The target is a bacterial DUF4286 family protein.

Target sequence: MKYAIVITYSFHPAWLQKTWQEREDYTRIHVEPIFASYAGKVSVRLFDAEAFSTRYSDFMLLETEDLKDYYYMIETLRESQLFKDNLVEFKEVILGIEDGFRNYERDVLNHPNP

Starting nanobody, numbered sequentially along the chain: EVQLVESGGGLVQAGGSLRLSCAASGFKVSLYTMYWYRQAPGKEREWVAAILSNDATKYADSVKGRFTISRDNSKNTVYLQMNSLKPEDTAVYYCNVKVFFLEHPHYEYWGQGTQVTVSS

Structure prediction before any mutation:
């Protein structure tokens, strides 16, 4: 069973005052190692959303087969310098199950899937 | 231009060893997390190992204790030492680097891959 999690977020002024080089260096040092620690367990994709929402500027798409891996990665992010420096704010978390209803049709309703 | 070139693959008997190399250009391997992935026929690409910029290493459970990732910063090259090889290690092995930006999609670079075949 594969889970998808969308986390919407925005940046605080302290982040926005950084140059692009400072933002790249900060991310590489303080954030990317956390994602790398969960390689093979939680996949991460980042998306721009500024033109599509007034409530958040970006979102991340996370995929995992084990919600414990997701939860531990998020707790690690919350303990990281990114949150200690108050640079981002998480807005909403949306959780879904890939093919959840299709699997229900197969396993509970006994309808064969294609 | 960023380029990753893998080498060192081949045919080896079960229990044997191989050392893969990933020669990088266009960036310094010392500054980024470097990854190894593999893809067996008919399967999705899977993560194998990573070496972080502080030299910490991480491994998939299926290879832990048998594979060792390392790098030589003077040669701008990452290695994967594969010991006690099993037939299930047969795959194309890829070197990878990711560049993360929190405000937009991260960028990934992949090599062309090197074939590892482990016979029983």

All structures and binding effects here are predicted from modelled interfaces, not measured.

What is the expected effect of L31Y/H104I on the starting nanobody, the first parent?

Prediction: Probably diminished binding, so the parent stays. Binder L31 in CDR1 and H104 in CDR3 hydrogen-bond through their backbones to target R28 and D48, respectively. New side chains could in principle preserve such bonds, but this design has no reliable bound structure to show what changes.

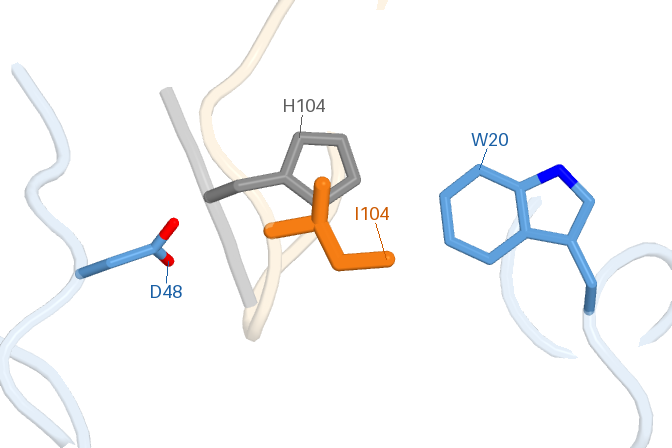
H104I near target W20 and D48, with the old side chain gray, the new one orange and target residues blue. The close-ups each come from a single predicted structure, whose polar contacts are dashed; the text goes by what most predictions agree on, which may be fewer bonds.

True or false: E103Y strengthens binding to the target.

Prediction: False; binding gets far weaker, and the substitution is dropped. Binder E103 lies against target F11, W15 and W20, hydrogen-bonds to W15 and forms a salt bridge with R23. The tyrosine design cannot be placed with confidence, plausibly because a bulky, neutral ring cannot replace that charge pair.

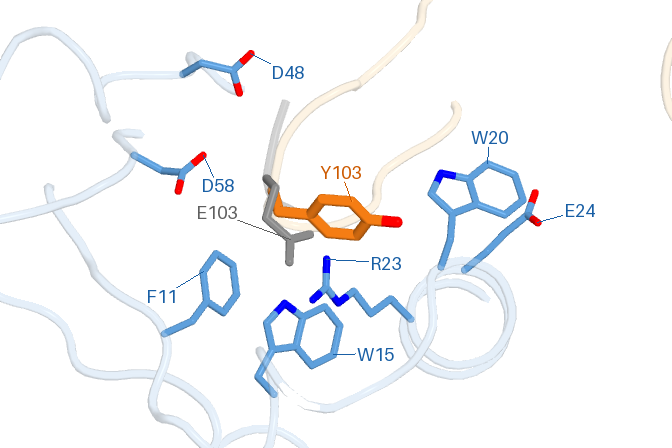
E103Y among target F11, W15, W20 and R23.

Could Y35F/L52P/F101L/L102F boost affinity for the target?

Prediction: No, it likely reduces binding sharply, and the parent stays. Y35F removes the hydroxyl that bonds to target E32, and L52P puts a backbone-restricting proline where CDR2 meets target P33 and A36. In CDR3, F101L shrinks the side chain resting on target E24, while L102F enlarges one surrounded by target F11, W15, T27, V31 and L82. No dependable complex emerges, and any of these could be responsible.

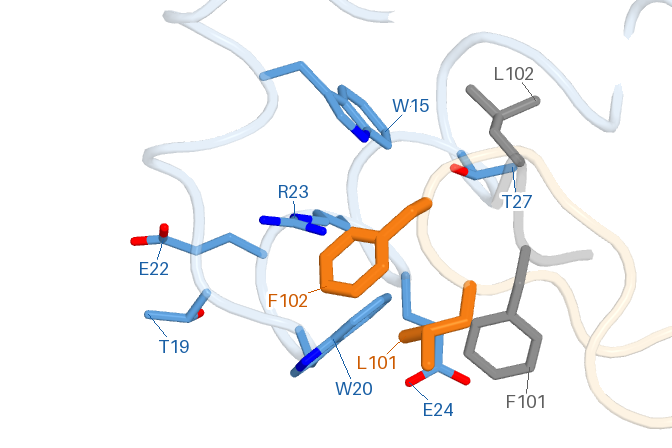
L102F and F101L overlaid on the parent's pose, near target W15, W20, E24 and T27.

Does T33N/F101L give the target a stronger partner than the parent?

Prediction: No, a much weaker one, which is discarded. Binder T33 hydrogen-bonds to target E32 and touches A36, while binder F101 leans on target E24. Asparagine offers different bonding geometry and leucine less surface, but the design's placement is too uncertain to tell which matters.

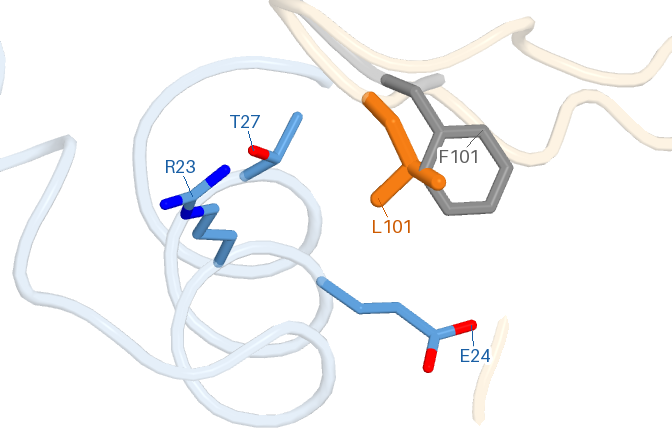
F101L beside target R23, E24 and T27.

True or false: with Y32L/L52F, the binder no longer binds as well as the parent.

Prediction: True, it binds far less well and is set aside. Binder Y32 hydrogen-bonds to target E24 and lies along R28, and a leucine side chain cannot make that bond. Phenylalanine at binder position 52 may also crowd the target helix at P33 and A36. Without a settled bound structure, both explanations are tentative.

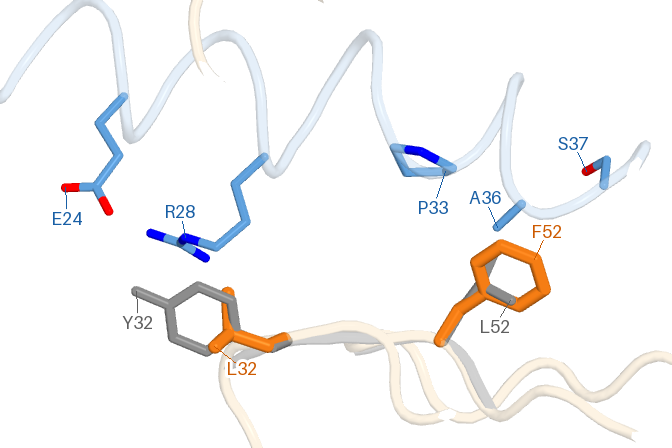
Y32L and L52F overlaid on the parent's pose, near target E24, R28, P33 and A36.

What binding outcome is expected from T33Y/Y35N?

Prediction: Probably much weaker binding, so the parent remains. Binder T33 and Y35 both hydrogen-bond to target E32 and touch A36. The replacements are still polar, but one is much longer and the other shorter, which may spoil the fit to this helix. No convincing complex is modelled.

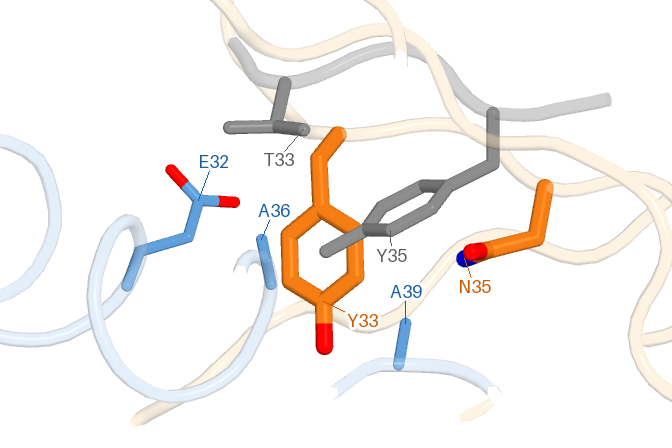
T33Y and Y35N facing target E32, A36 and A39.

True or false: H106S tightens binding.

Prediction: False; binding is essentially unchanged, and the parent stays. H106 in CDR3 rests against target R45, whereas serine finds no lasting contact. Elsewhere, binder K58 gains contact with target S37, while binder F100 and L102 lose target L46 and V31, respectively. These shifts may roughly cancel.

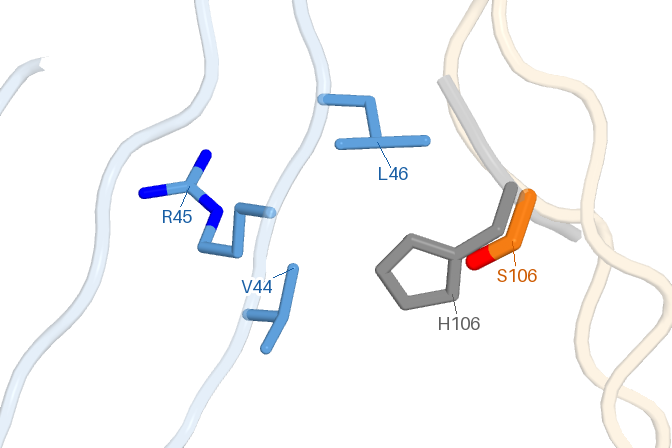
H106S beside target V44, R45 and L46.

Could L102R raise the binder's affinity?

Prediction: No, it likely lowers it greatly, so leucine is kept. Binder L102 bonds through its backbone to target Y9 and fills the largely nonpolar pocket of F11, W15, T27, V31 and L82. The arginine design has no clear binding mode, probably because burying a long, charged side chain there is costly.

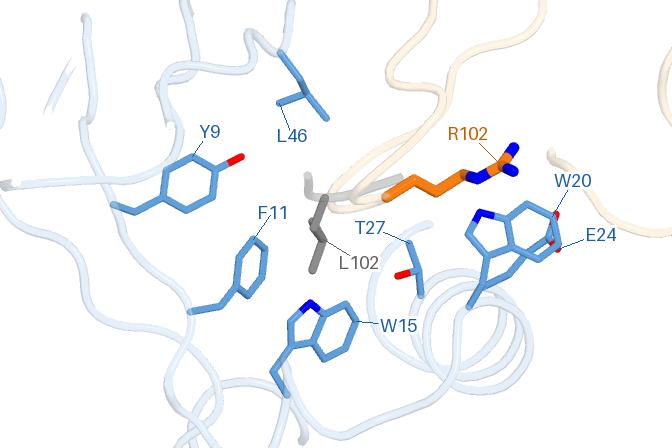
L102R among target Y9, F11, W15 and T27.

Does K98I/H104R make a stronger partner than the parent?

Prediction: No, an equivalent one, and the parent stays. Neither lysine nor isoleucine at binder position 98 holds a steady target contact. H104R trades a backbone bond to target D48 for packing against W20, whose ring suits arginine's flat, charged end. Binder Y32 also loses its bond to target E24, so gains and losses appear to balance.

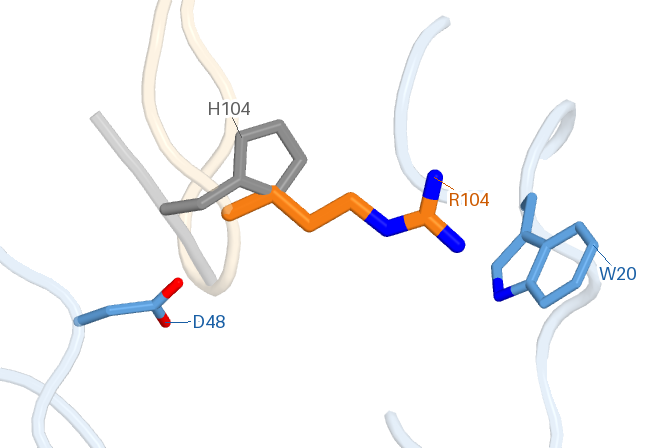
H104R with target W20 and D48.

True or false: with L52Y, binding falls below that of the parent.

Prediction: True, far below, so leucine stays. Binder L52 sits against target P33 and A36, and with tyrosine the nanobody cannot be reliably positioned. This lone substitution suggests that a large aromatic side chain fits poorly between CDR2 and the helix.

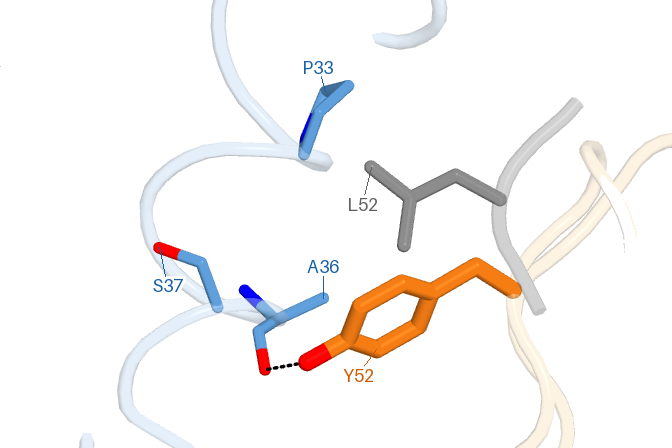
L52Y beside target P33, A36 and S37.

What is the expected outcome of F100Y/E103D/H104R/P105G?

Prediction: Probably much improved binding, and this design becomes the parent. Binder Y100 keeps its contacts with target E32, F35 and L46 and adds V44. The shorter binder D103 preserves the aromatic packing, the bond to target W15 and the salt bridge with R23. Binder R104 again trades target D48 for W20, and G105 only grazes target L46, F47 and D48, where proline pressed on L46.

Binder H106 also gains a hydrogen bond to the target L46 backbone, and binder K58 meets target S37. Glycine may let CDR3 settle against the strand, but no single substitution can be credited.

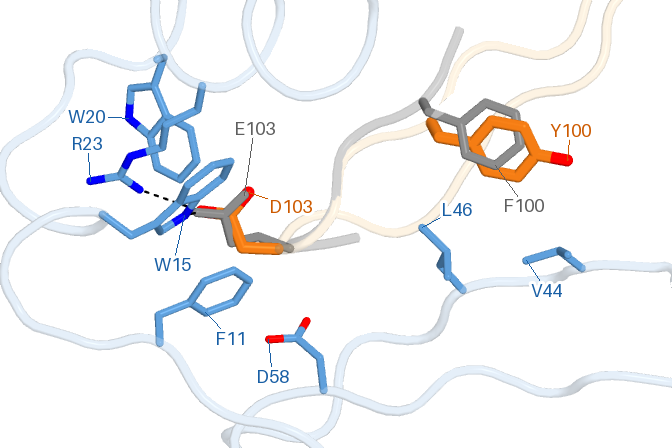
E103D and F100Y with target F11, W15, W20, R23, V44 and L46.

True or false: Y100A/G105S strengthens binding.

Prediction: False; binding gets much weaker, and neither substitution is kept. Binder A100 merely brushes target T27 and L46, giving up the ring's broad packing. Binder S105 gains a backbone bond to target D48, but binder T33 loses its bond to target E32. New packing elsewhere, including binder F101 on target W20, apparently cannot compensate.

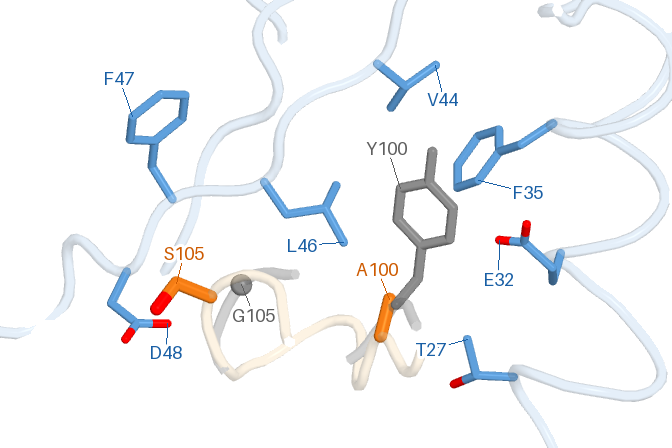
Y100A and G105S near target E32, F35, V44, L46 and D48.

Could L31F/Y35R/L52R/R104E boost affinity?

Prediction: No, it likely cuts binding severely, and the parent stays. Binder L31, Y35, L52 and R104 touch target R28, A39, A36 and W20, respectively. Arginines seem ill suited to the alanine-bearing surface, and glutamate to a tryptophan face, though there is no trustworthy complex to confirm either idea.

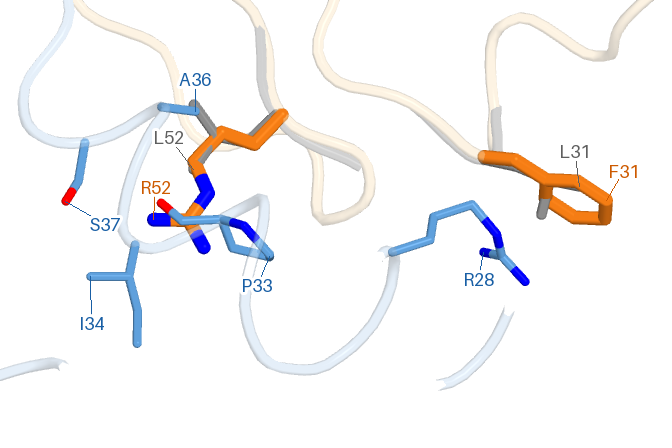
L31F and L52R overlaid on the parent's pose, near target R28, P33, A36 and S37.

Does T33A/K58L give the target a stronger partner?

Prediction: Yes, a stronger one, which becomes the parent. Binder A33 loses threonine's contact with target A36 but bonds to E32 through its backbone, so the hydroxyl appears dispensable. In CDR2, L58 gives up lysine's bond to the target S37 backbone while still packing against that residue, which binder L52 now also reaches. The leucines may cover this helix end more snugly, although the substitutions' effects cannot be separated.

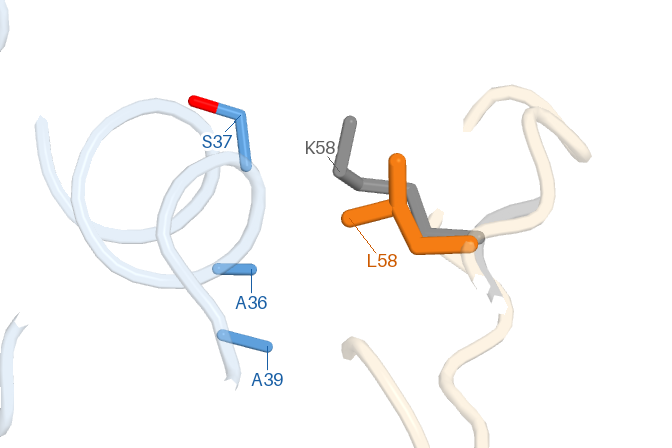
K58L beside target A36, S37 and A39.

True or false: with Y32W/Y35W/K98R/H106L, the binder no longer matches the parent.

Prediction: True, it binds far less well and is dropped. Binder W32 adds target E24 to its R28 contact, W35 keeps target A36 and A39, and R98 loses lysine's faint touch on target E32. Binder L106 forfeits both the packing on target R45 and the bond to L46, and binder L52 leaves target S37. The looser hold on the strand is a plausible cause, but it is not isolated.

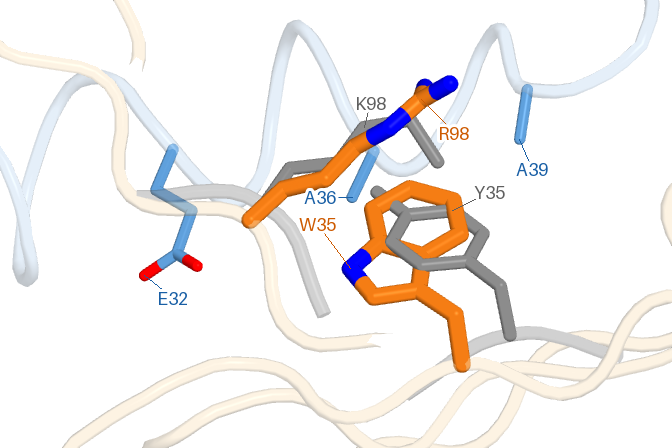
Y35W and K98R near target E32, A36 and A39.

How is L102I/D103N expected to affect binding?

Prediction: Probably a large loss, so the parent stays. Binder I102 keeps the backbone bond to target Y9 and gains L46, but loses T27 and V31. Binder N103 retains the aromatic contacts and the bond to target W15 but, being neutral, loses the R23 salt bridge. Altered branching, lost charge or both may explain why such conservative substitutions cost so much.

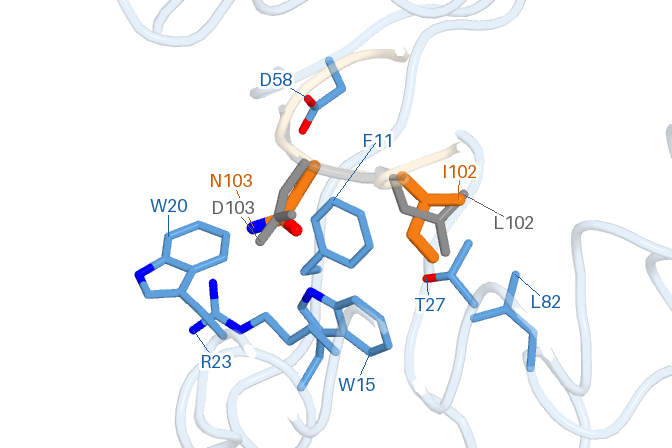
L102I and D103N among target F11, W15, R23, T27 and L82.

True or false: L52F/Y100L/L102Q/D103Q improves binding.

Prediction: False; binding is far weaker, and the design is discarded. It adds bulk against target A36 and S37, removes the ring beside target F35, puts an amide in the nonpolar pocket and neutralizes the partner of target R23. Each could hurt, and no well-defined complex distinguishes them.

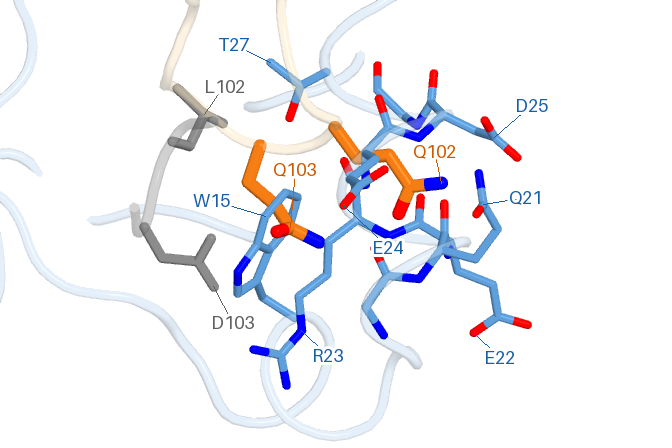
L102Q and D103Q overlaid on the parent's pose, near target W15, W20, R23 and T27.

Could H106S boost the affinity of the current parent?

Prediction: Yes, it likely does, and the substitution is kept. Binder S106 gives up histidine's packing on target R45 but keeps the bond to the L46 backbone, packs against L46 and adds a backbone-to-backbone hydrogen bond with it. The same substitution is neutral in the starting nanobody, so the intervening changes, perhaps those in CDR3, seem to let a small residue lie closer to the strand.

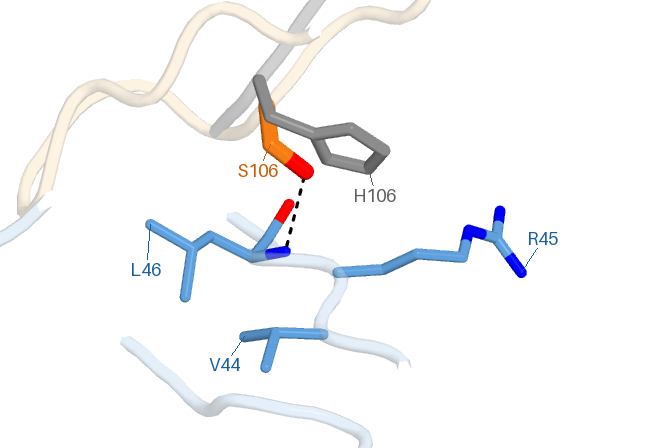
H106S alongside target V44, R45 and L46.

The best design carries T33A/K58L/F100Y/E103D/H104R/P105G/H106S. It has a confidently modelled interface and is predicted to bind far better than the starting nanobody.

Final sequence: EVQLVESGGGLVQAGGSLRLSCAASGFKVSLYAMYWYRQAPGKEREWVAAILSNDATLYADSVKGRFTISRDNSKNTVYLQMNSLKPEDTAVYYCNVKVYFLDRGSYEYWGQGTQVTVSS

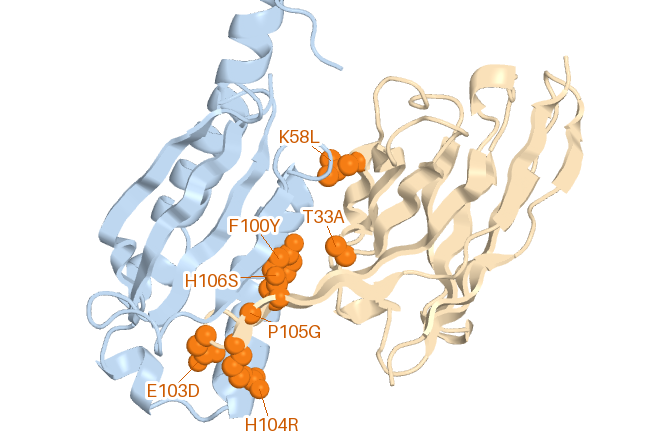
The final complex, with the target pale blue, the binder pale orange and side chains that differ from the start as orange spheres.

The predictions favor a binder anchored by CDR3. Position 100 suits an aromatic ring spanning target E32, F35, V44 and L46, position 102 a leucine in the nonpolar pocket, and position 103 an acid paired with target R23 and W15. In the best design, binder R104 rests on target W20 and forms a salt bridge with E24, while small residues at binder positions 105 and 106 accompany backbone pairing with target L46.

Along the target's helical face, the predictions favor keeping binder Y32 and Y35, with a small residue at 33 and leucines at 52 and 58. They disfavor aromatic bulk at 52, charge at 102 and loss of the acid at 103. Designs that remove the ring at 100 or replace the CDR1 tyrosines also fare poorly, though always alongside other substitutions.